Scientist: The surface this binder covers on UPF0251 protein ENM09_05515 is a hydrophobic patch of helices and strands, with an exposed strand edge alongside.

The target is: MPRPRICRRVGFRPNVTYFKPAGMRIIDLDESILTVDEFEAVRLKDLLGLEQEECAKKMNISQPTFHRLIISARKKIADAIINGKAIKIEGGNFRFRR

The starting 88-residue minibinder is: GLPYPYRKRTEEVDADELRRRPGKSPLEAFAALALQAIEGLGGKATVTIENRPNEDAESPDDEYPYEAAATIYLEDGRVFEVIQPLPQ

Folding the sequences together gives this model.
Amino acid sequence: MPRPRICRRVGFRPNVTYFKPAGMRIIDLDESILTVDEFEAVRLKDLLGLEQEECAKKMNISQPTFHRLIISARKKIADAIINGKAIKIEGGNFRFRR
Amino acid sequence: GLPYPYRKRTEEVDADELRRRPGKSPLEAFAALALQAIEGLGGKATVTIENRPNEDAESPDDEYPYEAAATIYLEDGRVFEVIQPLPQ
């Protein structure tokens, strides 16, 4: 079966976004990776203020799965802030879904 | 206008207001999200948006010679950045 990888063009890489302490280069920081799903969970629950059930529906996942995502995401963000890490976010699209 | 690799805009916002009402740029929206997820960070914040030379680029020939940056200045003196490398 051929692989469905059309976005792997020569000279192109996925958008990557970092959140980090200022004045430090990314190469000099420990890194914590926030997945697309973790980012979306925080966006829906903490930024938009939606209730967990609605968040899980919008993401097409179970409520227990959503709960694990949001707990994981919050831990990673808190760890990065407290310990001076860079948060690497996979995917760079900041346009939020409706 | 400013030279191409440098465009700077600065806005003072309350950190709680930024959390509730992120700006229109993708970087401001992500900065608001990051602040939203950090309990206990309050007070006013100043957010500066700019395109600048990529701090992690090793040479001018890097694939991502510039970056979009949102710099967040907190009242307690801490400074954070949201960075998105820009392709040539």
């Amino acid at each position: 079966m051929p692989r469905p990888r059309i976005c792997r063009r020569v000279g192109f890489r996925p958008n990557v976004t970092y959140f980090k302490p200022a004045g430090m280069r990314i190469i000099d920081l420990d890194e914590s990776i926030l997945t697309v799903d973790e980012f979306e969970a925080v966006r829906l629950k903490d930024l938009l203020g939606l209730e967990q059930e609605e968040c899980a529906k919008k993401m097409n996942i179970s409520q227990p799965t959503f709960h694990r995502l949001i707990i994981s995401a919050r831990k990673k963000i808190a760890d990065a802030i407290i310990n001076g890490k860079a948060i690497k976010i996979e995917g760079g699209n900041f346009r939020f879904r409706r | 206008g400013l030279p191409y690799p440098y465009r700077k805009r600065t806005e003072e916002v309350d950190a709680d207001e930024l959390r509730r009402r992120p700006g229109k740029s993708p970087l401001e929206a992500f900065a608001a999200l990051a602040l939203q997820a950090i309990e206990g960070l309050g007070g006013k914040a100043t957010v500066t948006i700019e395109n600048r030379p990529n701090e992690d680029a090793e040479s001018p020939d890097d694939e991502y010679p510039y970056e979009a940056a949102a710099t967040i200045y907190l009242e307690d003196g801490r400074v954070f950045e949201v960075i998105q490398p820009l392709p040539q």

How do they meet?

Colleague: The binder's second helix lies across target Phe19, Phe39 and Ile81, while its third strand pairs with the target backbone at Tyr18, Lys20 and Ala22. These structures and all binding changes are computed, not measured.

Scientist: In the first round, how does binding shift, if at all, with I38V+Y64W+F80L?

Colleague: It shifts downward in the prediction, with no reliable bound arrangement. Binder Ile38 and Phe80 originally meet target Ile81, and binder Tyr64 hydrogen-bonds to target Arg13's backbone. Smaller side chains may leave Ile81 poorly covered, but the substitutions can't be separated.

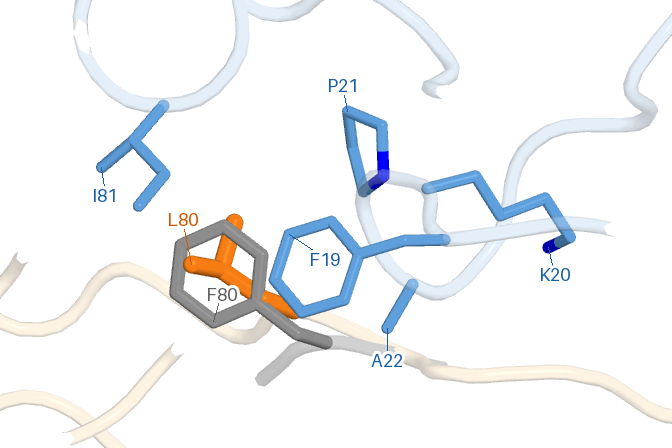
F80L near target Phe19, Lys20 and Ile81, with the old side chain gray, the new one orange and target residues blue. These views use one predicted model apiece and draw its polar contacts as dashes; a bond that most other predictions lack is treated as absent in the text.

Scientist: Would E55W+Y64I+I83Q tighten or loosen the grip?

Colleague: Loosen it, the model says, and the placement becomes uncertain. In the starting design, binder Glu55 only grazes the target, Tyr64 rests against target Arg13, and Ile83 pairs with target Tyr18. Glutamine could keep that backbone bond, though it favors strands less. No single cause stands out.

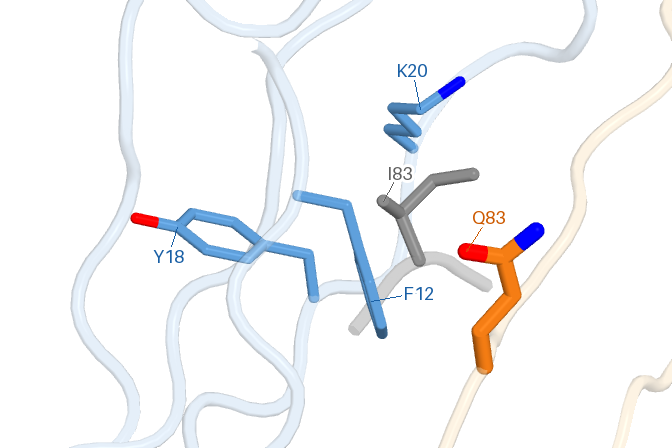
I83Q beside target Phe12, Tyr18 and Lys20.

Scientist: Is the binder improved by F80I alone?

Colleague: It appears not; predicted binding worsens, and no convincing complex forms. Binder Phe80 sits on the pairing strand, against target Phe19, Lys20 and Ile81. Isoleucine is hydrophobic too, but probably can't fill the space of a flat ring.

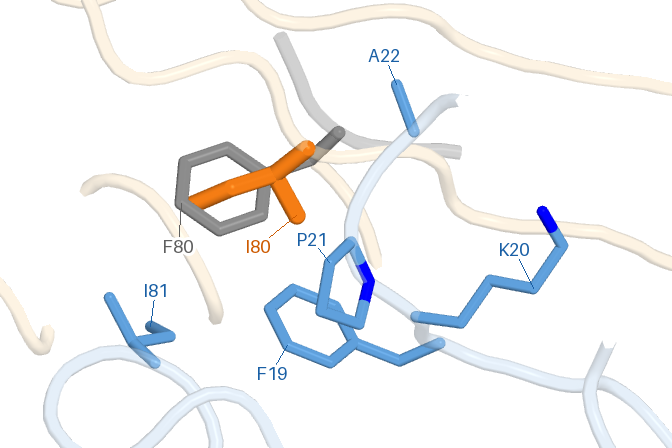
F80I among target Phe19, Lys20 and Ile81.

Scientist: Describe the change in predicted affinity from R19P+F80L+E81D.

Colleague: It falls, again without a trustworthy docking. The binder's ring at 80 goes, and shorter aspartate may miss the salt bridge from binder Glu81 to target Lys20. Proline could also disturb the binder's first helix, where Arg19 brushes target Leu47.

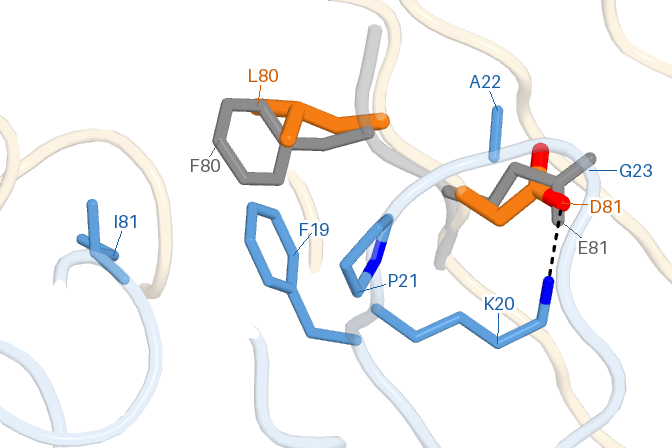
E81D+F80L near target Phe19, Lys20 and Ala22.

Scientist: How does binding shift with A29N+L33E+E63R?

Colleague: Downward, as modelled, leaving the binder's position unresolved. Binder Leu33 nestles among target Phe39, Val42, Arg43 and Leu47, where burying a charge would plausibly be costly. But binder Glu63, which bonds to target Phe12's backbone, and Ala29, which has no stable contact, change too.

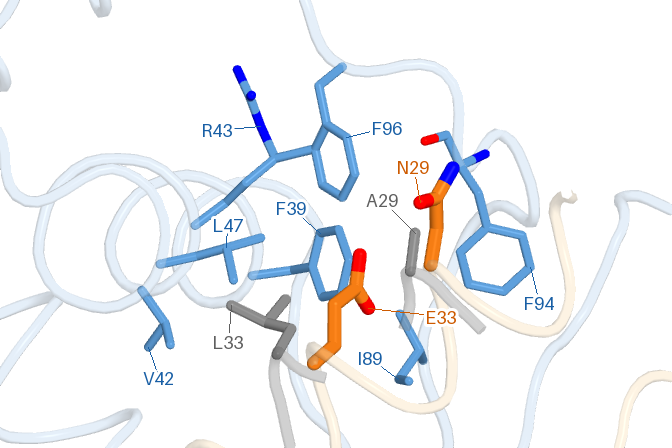
L33E+A29N laid onto the earlier design's pose, near target Phe39, Val42, Arg43 and Leu47.

Scientist: Would P26M tighten or loosen the grip?

Colleague: Tighten it greatly, by prediction, making this the current lead. Pro26, in the binder's second helix, touches target Phe94, whereas methionine reaches target Thr17 and Phe39. Its long, flexible side chain seems to seat the helix better, since binder Phe30 gains target Ile87 and binder Leu41 gains target Ile81.

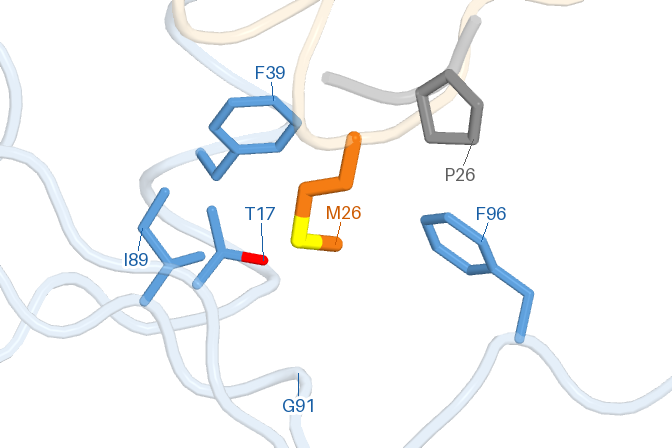
P26M near target Thr17 and Phe39, with the old binder laid onto the new pose.

Scientist: Is that lead improved by I38V?

Colleague: It appears not; computed binding worsens sharply. Binder Ile38 presses against target Ile81, which valine, a carbon shorter, scarcely reaches. Binder Arg78 also loses its hydrogen bond to that residue's backbone. The fit here seems to have little slack.

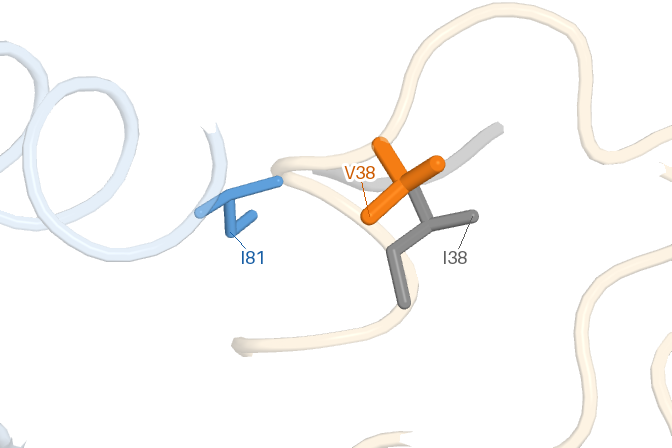
I38V opposite target Ile81.

Scientist: What happens to predicted affinity with L2E+K24V+M26P?

Colleague: It falls. Restored binder Pro26 touches target Phe96 but gives up Thr17 and Phe39, a likely cause. In the binder's loops, position 24 loses its faint contact with target Leu47, and position 2 has no lasting contact either way.

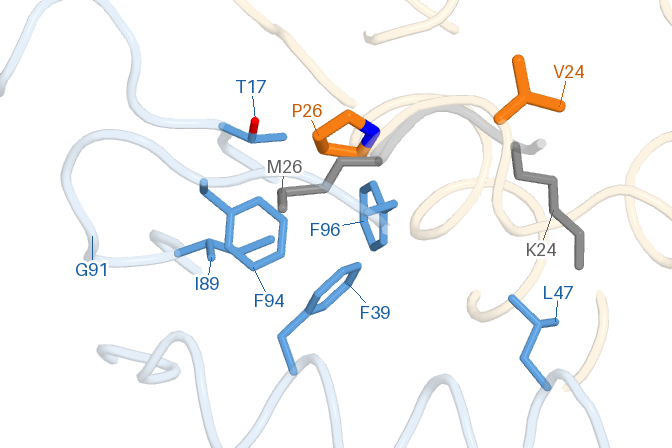
M26P+K24V near target Thr17, Phe39, Leu47 and Phe96.

Scientist: Does binding shift with M26L+E81Q?

Colleague: It shifts downward in the model. Binder Leu26 keeps target Thr17 and Phe39 and adds Ile89, Phe94 and Phe96. Binder Gln81 keeps the strand pairing, but trades the salt bridge with target Lys20 for a neutral hydrogen bond. Losing that charge may outweigh the added packing, or branched leucine may fit less comfortably.

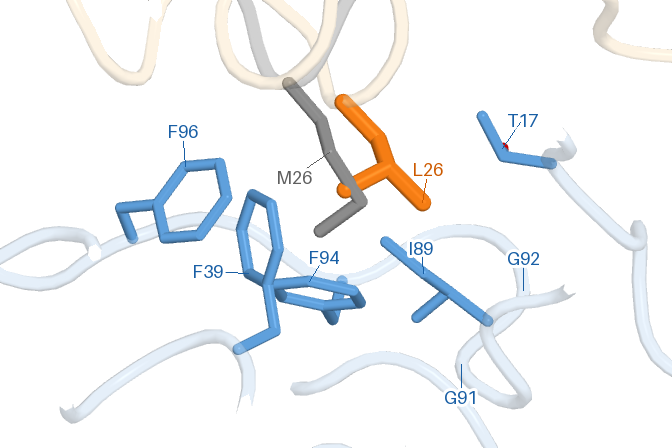
M26L among target Thr17, Phe39, Ile89, Phe94 and Phe96.

Scientist: Would L2E+M26P tighten or loosen the grip?

Colleague: The model has it loosening considerably. Binder Glu2 stays clear of the target, while Pro26 exchanges target Thr17 and Phe39 for Phe94, which again suggests methionine's reach matters. The contacts don't explain why the drop is milder when K24V is included.

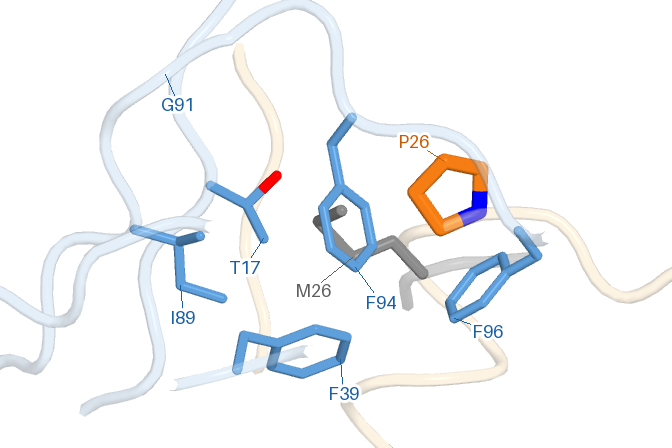
M26P near target Thr17, Phe39 and Phe94.

Scientist: Is the current lead improved by K24F+F80W?

Colleague: Apparently not; predicted binding worsens. Binder Phe24 now leans on target Leu47, and Trp80 keeps phenylalanine's partners while adding target Gly84. However, binder Arg78 loses its bond to target Ile81's backbone, so the larger ring may crowd that corner.

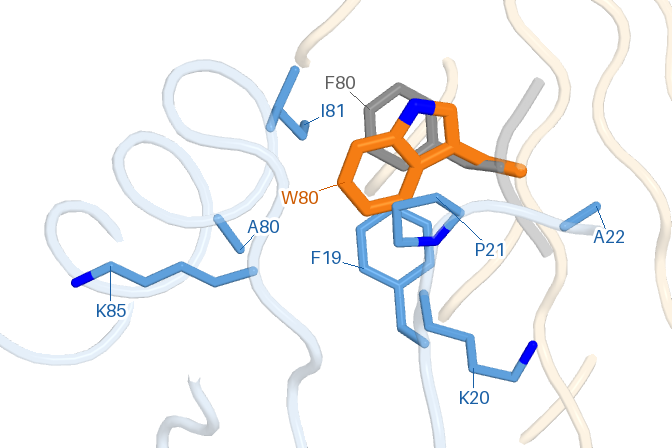
F80W beside target Phe19, Lys20, Pro21 and Ile81.

Scientist: Describe the change in predicted affinity from A34M+I83V.

Colleague: It rises substantially, and both substitutions enter the current lead. Binder Ala34 reaches only target Phe19; methionine extends to Ile77, Ile81 and Ile87, apparently filling a hydrophobic hollow. Binder Val83 keeps its backbone bond to target Tyr18 and now nestles against that residue too. Either could contribute.

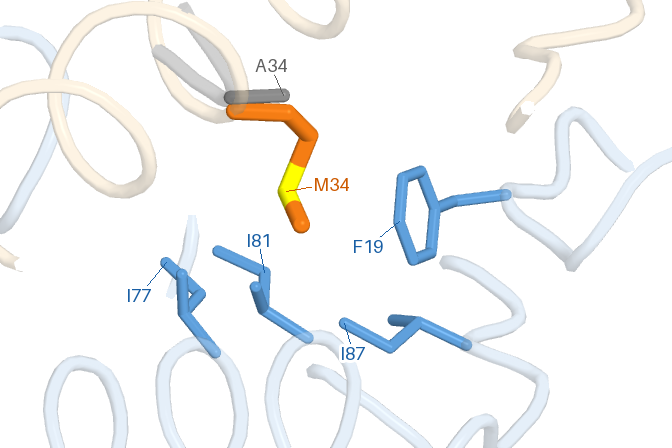
A34M among target Phe19, Ile77, Ile81 and Ile87.

Scientist: How does binding shift with M26P+A29L+I49L?

Colleague: It hardly shifts in the prediction, so the lead stands. Binder Pro26 retains only target Phe94, but Leu29, a helical turn along, keeps alanine's contacts with target Phe39 and Phe96 and adds Arg43 and Phe94. That may make up for the missing methionine. Binder position 49 remains off the interface.

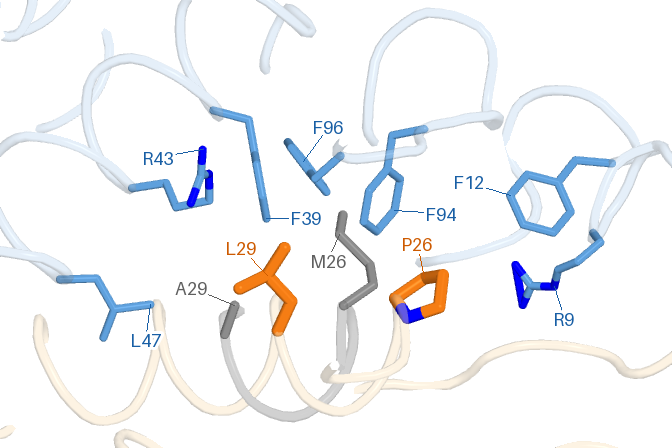
M26P+A29L near target Phe39, Arg43, Phe94 and Phe96.

Scientist: Would T10R+G23P+L33V tighten or loosen the grip?

Colleague: It's predicted to tighten it, so this becomes the current lead. Binder Pro23 meets target Phe96, which glycine doesn't, and may stiffen its loop. Binder Val33 keeps target Phe39 and Arg43 but releases Val42 and Leu47, while binder position 10 has no consistent partner before or after. Proline is a plausible contributor, though it isn't isolated.

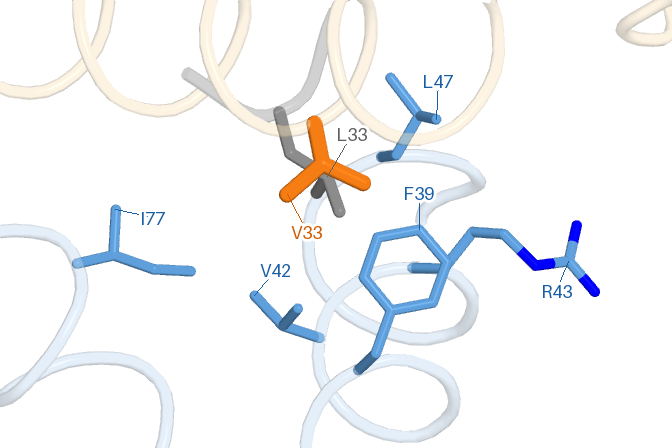
L33V near target Phe39, Val42, Arg43 and Leu47.

Scientist: Is the binder improved by F30S+M34A+A68I?

Colleague: It appears not; modelled binding worsens and the binder changes position. Its Phe30 spans target Thr17, Tyr18, Phe19, Phe39, Ile87 and Ile89, a patch that small, polar serine only skims. Binder Ala34 retreats to target Phe19, and position 68 stays out of contact. The hydrophobic center is probably left underfilled.

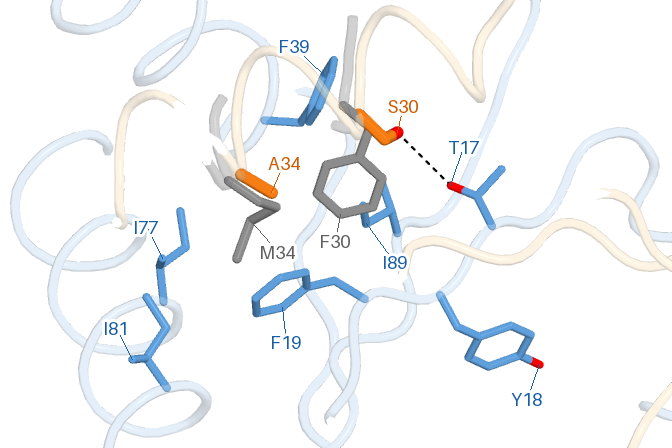
F30S+M34A near target Phe19, Phe39, Ile77, Ile81 and Ile89.

Scientist: What does V82A do to predicted affinity?

Colleague: It holds about steady, and the lead keeps valine. Binder Val82 lies against target Phe19, which alanine just brushes, while binder Leu41 picks up target Ala78 and Ile82. Either the lost contact matters little or small adjustments offset it.

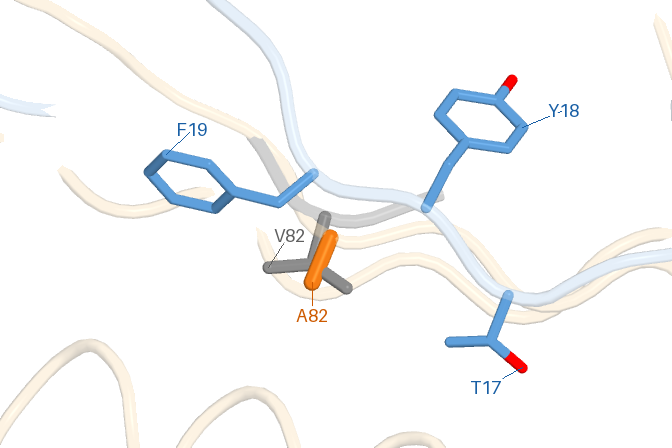
V82A beside target Tyr18 and Phe19.

Scientist: How does binding shift with R10T+M34A?

Colleague: Steeply downward, in the prediction. Binder Ala34 loses target Ile77, Ile81 and Ile87, and binder Pro23 and Ala29 come away from target Phe96. Neither residue at binder position 10 holds the target, so the emptied hollow is the likelier cause, although an indirect role for arginine remains possible.

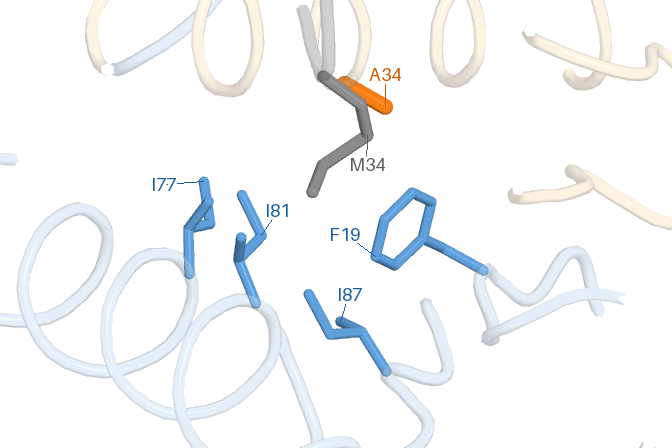
M34A among target Phe19, Ile77, Ile81 and Ile87.

Scientist: Which design is best overall?

Colleague: The one carrying T10R+G23P+P26M+L33V+A34M+I83V. It is predicted to bind far better than the start, with a confidently modelled interface.

Its sequence is: GLPYPYRKRREEVDADELRRRPPKSMLEAFAAVMLQAIEGLGGKATVTIENRPNEDAESPDDEYPYEAAATIYLEDGRVFEVVQPLPQ

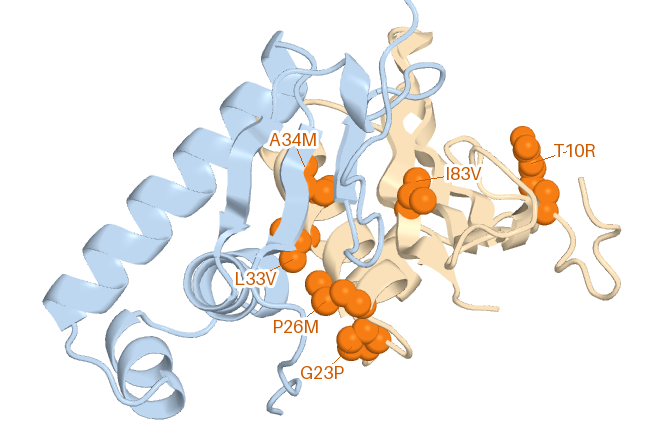
The whole final complex, with the target pale blue, the binder pale orange and side chains that differ from the start as orange spheres.

Scientist: So what does this target want from a binder?

Colleague: The predictions favor a helix that fills the hydrophobic patch. On the binder, that means methionine at 26 toward target Thr17 and Phe39, phenylalanine at 30 over Phe19 and Phe39, methionine at 34 among Ile77, Ile81 and Ile87, and isoleucine at 38 against Ile81. Binder position 33 accepts leucine or valine, and proline at 23 may help by covering target Phe96.

They also favor a binder strand paired with the target's edge, with phenylalanine at 80, glutamate at 81 facing target Lys20, and valine at 83 beside target Tyr18. Binder position 82 tolerates alanine.

The clearest things to avoid in the binder are valine at 38, isoleucine at 80, and proline at 26 without a larger neighbor at 29. Combined substitutions also argue against shrinking 30 or 34, charging 33, or changing the size of 80 or the charge of 81. Extra contacts alone don't ensure better predicted binding; size and shape have to suit the site.